The target was a ParB-like nuclease domain protein from Pseudomonadota, and the sequence used may represent a single domain of it. The binding site combined part of a helix with strand and loop residues, mixing charged and nonpolar side chains. The binder was an antibody Fv, whose residues are labeled VH or VL and numbered sequentially along each chain; residues without a chain label belong to the target.

Target sequence: MNLRKQYHFRKSEKGDLLVWDVLKLIEKAKDLIPKLISISLIKEIDENYWYEIGDSEPTCASLIEHIKLINDANLDYPIILSKDGRVMDGMHRVCKAIILGEKEIKVFQFKEDIPPDYINIDINELQYD

Starting design: VH: QVQLQESGPGLVKPSETLSLTCTVSGFSITGKAFHWVRQAPGKGLEWLGVIDTDGDSEYNTPFTSRLTISVDTSKNQFSLKLSSVTAADTAVYYCARQKQQAFAHWGQGTLVTVSS VL: EIVLTQSPDFQSVTPKEKVTITCRASQSVGSNLHWYQQKPDQSPKLLIKHVSTLLSGIPSRFSGSGSGTDFTLTINSLEAEDAATYYCQQYYQIPATFGQGTKLEIK

In the starting model, CDR-H2 lay against Ile33 and formed salt bridges with Lys35 and Lys111. Glutamines in CDR-H3 hydrogen-bonded to the backbone of Lys30 and Leu32 and made contact with Phe108, while VL reached Lys30, Pro34, Asp76 and Lys106. Each candidate was built on the running best, initially the starting design, and ranked against it. All structures and effects on binding were computed, and none was tested by experiment.

The first candidate, VL Tyr91Arg, came out far behind in the prediction. The tyrosine, in CDR-L3, had rested against Pro34 in a target loop, whereas the mutant could not be placed on the target with confidence. Aromatic rings stack well on proline, and a flexible, charged arginine was probably a poor substitute for that flat surface.

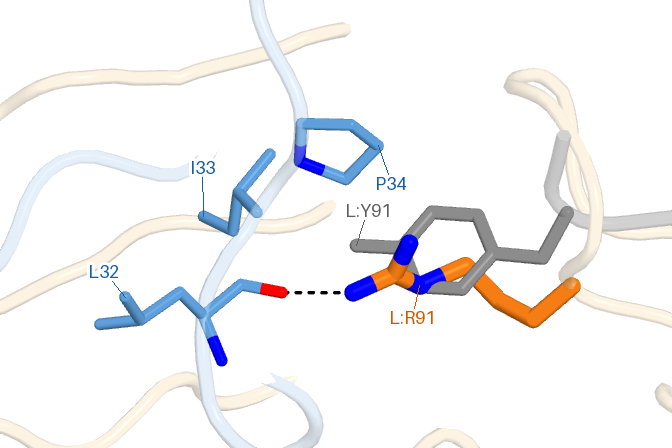
VL Tyr91Arg is shown near Leu32, Ile33 and Pro34, with the old side chain in gray, the new one in orange and target residues in blue. Throughout, dashed lines are the polar contacts of just the one model drawn; some don't hold up in repeat predictions, and the text doesn't count them.

VH Asp56Phe and VH Gln100Trp, introduced together, were predicted to be severely damaging. VH Asp56 in CDR-H2 had paired with Lys35 and Lys111, and VH Gln100 in CDR-H3 had lain against Lys30. No reliable binding arrangement emerged for the double mutant. Loss of the negative charge and added bulk beside the helix were both plausible causes, which this candidate could not separate.

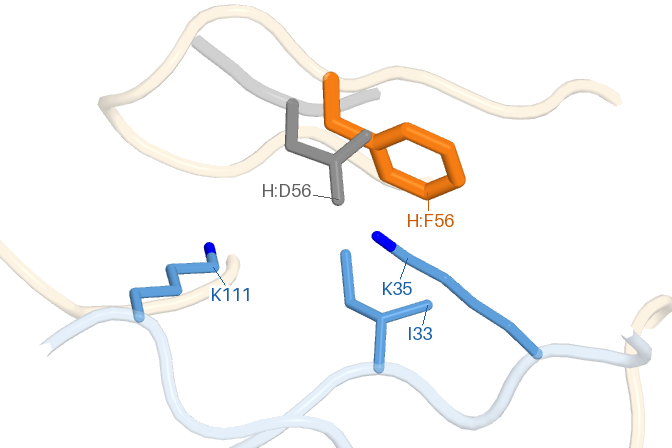
VH Asp56Phe is shown with Ile33, Lys35 and Lys111.

With VH Asp54Trp, predicted binding was greatly improved. The aspartate in CDR-H2 had only grazed Lys111, but the tryptophan lay against both Lys111 and Glu112 and hydrogen-bonded to the latter. Nearby, VH Glu58 also settled against Lys35. The broad indole ring probably covered the aliphatic portions of these long loop residues, which a short aspartate could hardly reach. This candidate became the running best.

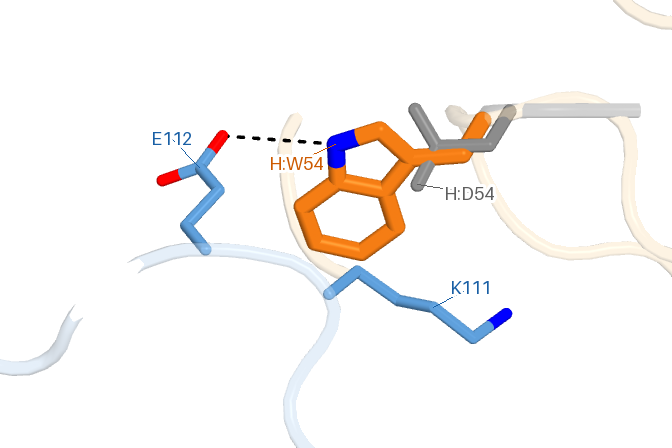
VH Asp54Trp is shown beside Lys111 and Glu112.

VL Ile94Pro was predicted to impair binding and was not retained. The isoleucine in CDR-L3 had made nonpolar contact with Ile33, while the proline only brushed Pro34. In CDR-H3, VH Gln100 gained a backbone hydrogen bond to Asp31, but the VH Gln101 side chain lost its bonds to the backbone of Lys30 and Leu32. Proline restricts the main chain and may have held CDR-L3 in a less suitable shape.

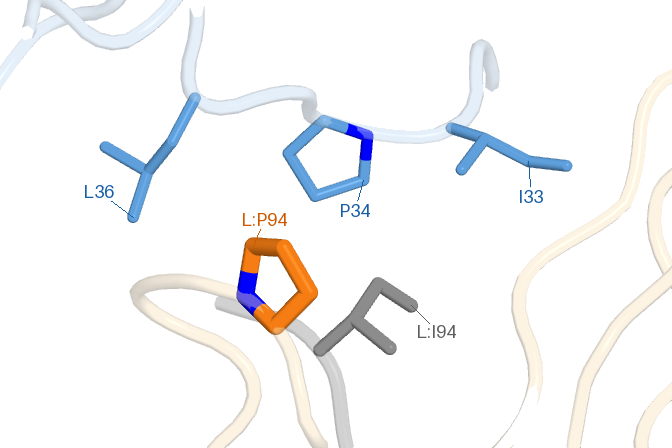
VL Ile94Pro is shown with Ile33, Pro34 and Leu36.

A candidate combining VL Ser31Thr with VL Ile94Pro came out behind in the prediction. The marginal contact of VL Ser31, in CDR-L1, with Tyr77 disappeared, and the proline again gave up Ile33. Although VL Gln93 reached Leu36, hydrogen bonds from VH Trp54 to Glu112 and from the VH Gln101 side chain to Lys30 were lost, as was the packing of VH Glu58 against Lys35. The proline alone could have accounted for the result, and the threonine did not rescue it.

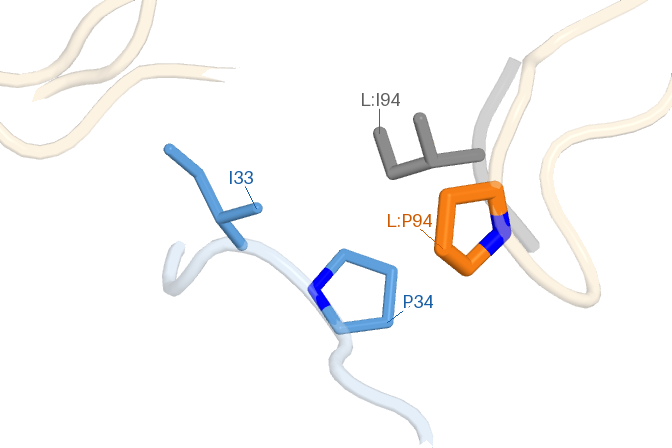
VL Ile94Pro is shown next to Ile33 and Pro34.

The mutation VL Tyr92Arg was predicted to be harmful. In the running best, this CDR-L3 tyrosine lay against Asp76 and Lys106 and hydrogen-bonded to both. Arginine formed a salt bridge with Asp76 but brought its positive charge close to Lys106, so repulsion may have offset the new attraction. Hydrogen bonds from VH Trp54 to Glu112 and from the VH Gln101 side chain to the target backbone were also lost.

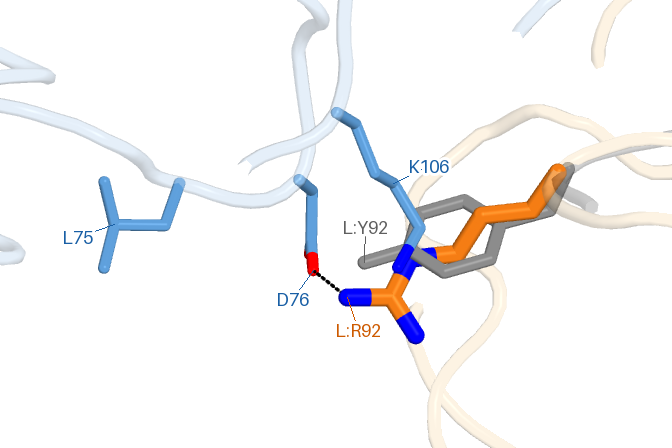
VL Tyr92Arg is shown with Leu75, Asp76 and Lys106.

At the same position, VL Tyr92Leu came out ahead in the prediction and was carried forward. Leucine gave up the tyrosine's hydrogen bonds and fitted against Pro78 and Lys106, suggesting that a compact, uncharged side chain suited the proline ring and the hydrocarbon stem of the lysine. VL Gln93 gained contact with Lys106, and VH Gln98 bonded to the backbone of Asp31. The hydrogen bond between VH Trp54 and Glu112 was lost here too, so it appeared dispensable.

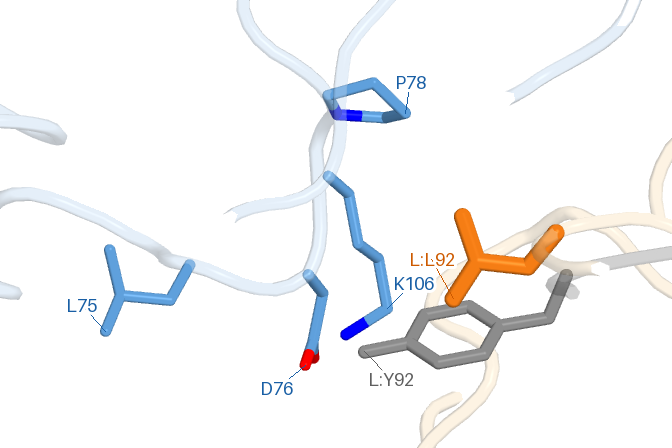
VL Tyr92Leu is shown with Asp76, Pro78 and Lys106.

Predicted binding was sharply reduced by VH Asp56Trp. The tryptophan lay against Ile33 and Lys35, but the aspartate's salt bridges to Lys35 and Lys111 were gone, and VH Glu58 also lost its hold on Lys35. A new hydrogen bond from VH Gln100 to the backbone of Glu27 did not compensate. Consistent with the earlier candidate containing VH Asp56Phe, this position seemed to need negative charge more than aromatic surface.

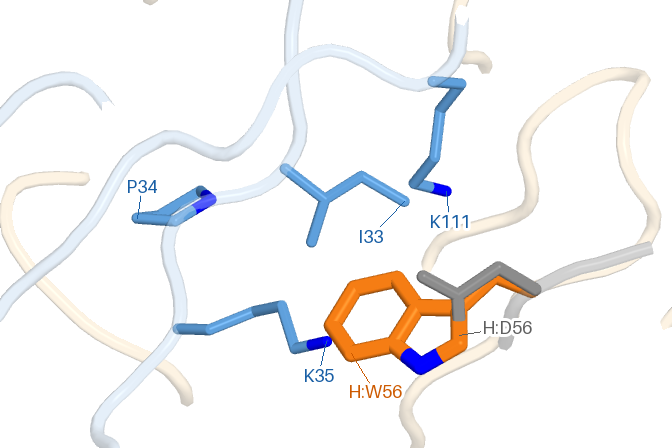
VH Asp56Trp is shown among Ile33, Pro34, Lys35 and Lys111.

The pair VH Asp52Ser and VL Gly30Gln fell far behind in the prediction. VH Asp52 in CDR-H2 had both touched Ile33 and formed a salt bridge with Lys111, whereas VL Gly30 in CDR-L1 had scarcely reached Asp76 and Tyr77. The mutant complex was too uncertain for contacts to be assigned. Removal of the salt bridge was a likely cause, although a side chain in place of glycine could also have crowded the interface.

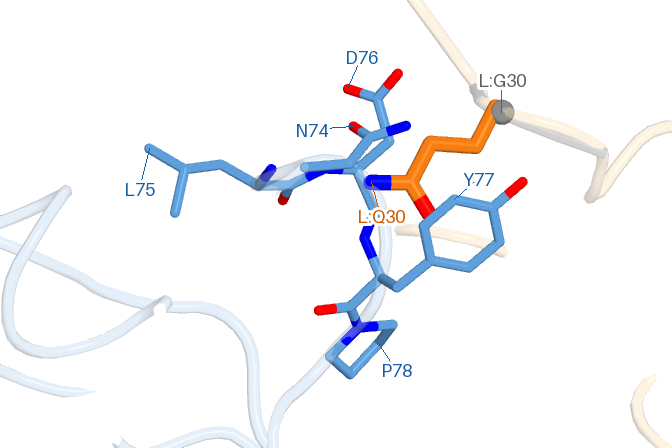
VL Gly30Gln, overlaid on the earlier design's pose, is shown near Asp76, Tyr77 and Pro78.

VH Asp52Trp with VL Leu92Ile was predicted to be very harmful. This candidate also lacked a dependable placement on the target. It replaced the acidic partner of Lys111 with a bulky ring and altered the branching of the side chain that had fitted against Pro78 and Lys106. Both candidates lacking VH Asp52 thus fared badly, but neither isolated its contribution.

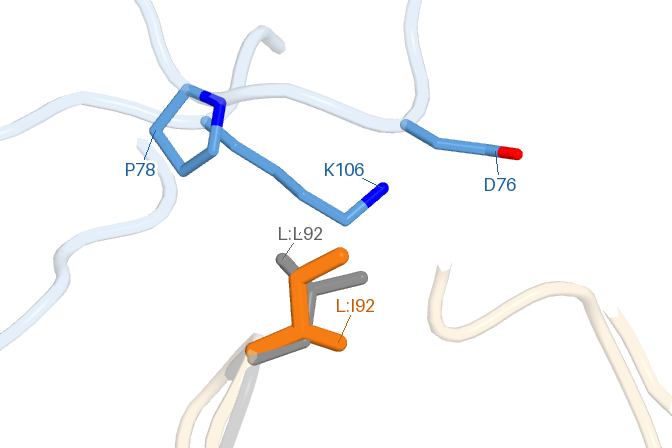
VL Leu92Ile, overlaid on the earlier design's pose, is shown with Asp76, Pro78 and Lys106.

VL Gln93Ile and VL Ile94Val together left predicted binding essentially unchanged. In CDR-L3, VL Ile93 kept the contact with Lys106 and added Leu36. VL Val94 formed a backbone-to-backbone hydrogen bond with Pro34, where the isoleucine had by then only skimmed Ile33 and Pro34. These gains may have been balanced by the loss of hydrogen bonds from VH Gln98 to Asp31 and from the VH Gln101 side chain to Lys30 and Leu32. Neither mutation was kept.

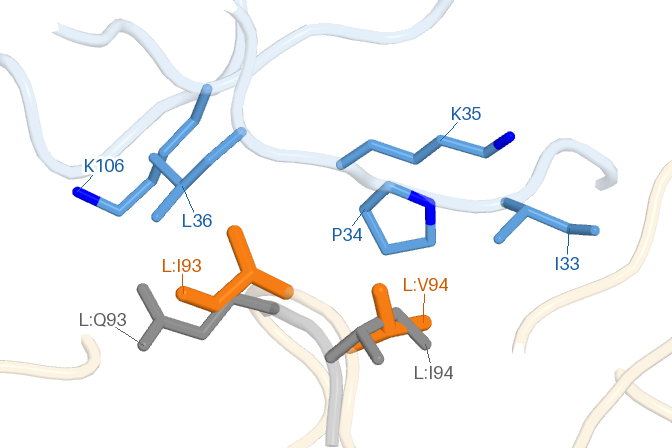
VL Gln93Ile and VL Ile94Val are shown with Ile33, Pro34, Leu36 and Lys106.

VH Ala33Tyr was predicted to impair binding severely. The alanine in CDR-H1 had made only glancing contact with Asp31 and Ile33, while tyrosine pressed against both and against Leu32. VH Glu58 gained contact with Ile33, and VH Gln98 and VH Gln101 formed hydrogen bonds to Asp31. However, VH Gln98 lost its bonds to the backbone of Lys30 and Leu32, and the main-chain bond between VH Gln101 and Lys30 was broken. The larger ring apparently gained its contacts by shifting CDR-H3 out of register.

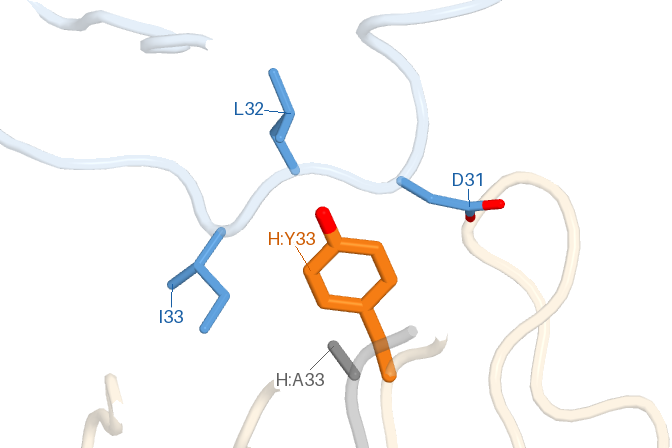
VH Ala33Tyr is shown with Asp31, Leu32 and Ile33.

VL His50Gln was predicted to be tolerated, ranking about level with the running best, which stayed in place. The histidine in CDR-L2 had rested against Lys30, and glutamine made no persistent contact with the target. The histidine therefore seemed to contribute little, perhaps because CDR-H3 already engaged the same lysine.

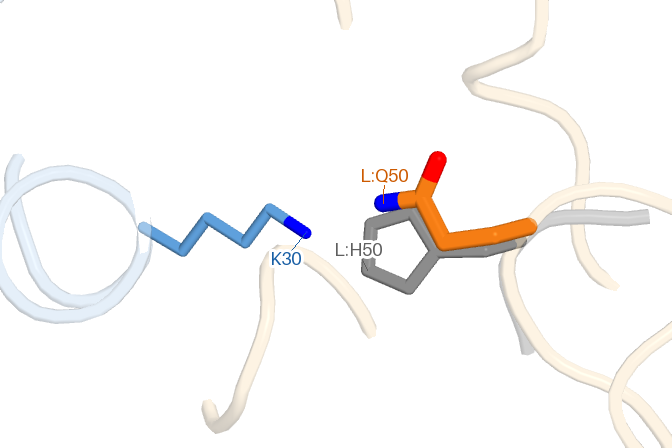
VL His50Gln is shown near Lys30.

The combination of VH Phe34Tyr and VL Asn32Val was predicted to be advantageous and became the running best. Neither position, in CDR-H1 and CDR-L1 respectively, made sustained contact with the target before or after mutation. Elsewhere, VH Lys32 formed a salt bridge with Asp31 and VL Ile94 regained its packing against Ile33, while VH Gln98 lost its bond to Asp31 and the VH Gln101 side chain its bonds to Lys30 and Leu32. An indirect adjustment of the loops was possible, but the contacts did not establish the cause or which mutation was responsible.

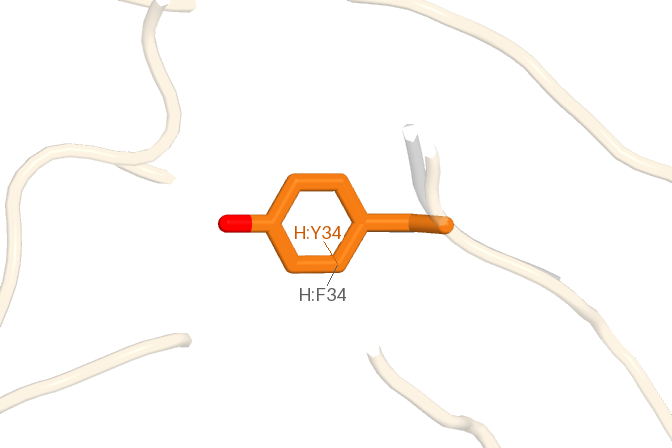
VH Phe34Tyr is shown with no target residue close enough to be drawn.

The best design overall carried VH Phe34Tyr, VH Asp54Trp, VL Asn32Val and VL Tyr92Leu. It came out far ahead of the starting design in the prediction, and its interface was modeled with confidence.

Final design: VH: QVQLQESGPGLVKPSETLSLTCTVSGFSITGKAYHWVRQAPGKGLEWLGVIDTWGDSEYNTPFTSRLTISVDTSKNQFSLKLSSVTAADTAVYYCARQKQQAFAHWGQGTLVTVSS VL: EIVLTQSPDFQSVTPKEKVTITCRASQSVGSVLHWYQQKPDQSPKLLIKHVSTLLSGIPSRFSGSGSGTDFTLTINSLEAEDAATYYCQQYLQIPATFGQGTKLEIK

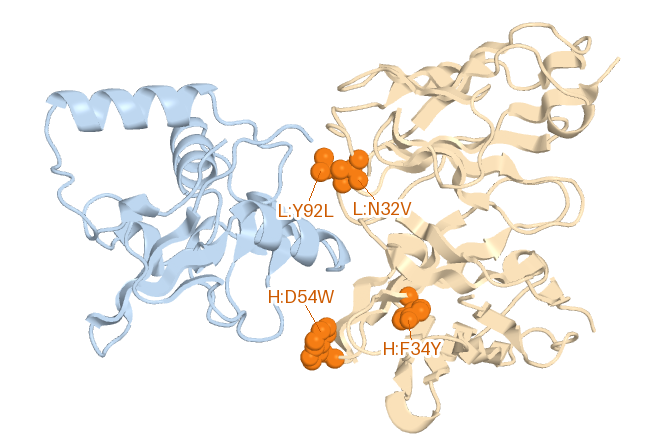
The final complex is shown with the target in pale blue, the binder in pale orange and the side chains that differ from the start as orange spheres.

Taken together, the predictions favored a binder that met Lys35 and Lys111 with acidic side chains at VH positions 52, 56 and 58, the evidence being clearest for VH Asp56. Next to these, tryptophan at VH position 54 covered Lys111 and Glu112. The nonpolar pair Ile33 and Pro34 was served by VH Val50, VL Ile94 and the aromatic ring of VL Tyr91, while Pro78 and Lys106 suited leucine at VL position 92. At the end of the helix, the favored models kept the hydrogen bonds from VH Gln98 and the VH Gln101 main chain to the target backbone. The best also paired VH Lys32 with Asp31, with VH Tyr34 and VL Val32 supported only as a pair.

The predictions disfavored arginine at VL positions 91 and 92, proline at VL position 94, a bulky ring at VH position 33, and candidates that removed VH Asp52 or VH Asp56. Added aromatic surface was predicted to help where it extended a marginal contact and preserved the surrounding interactions, and to harm where it cost the salt bridges of CDR-H2 or the register of CDR-H3.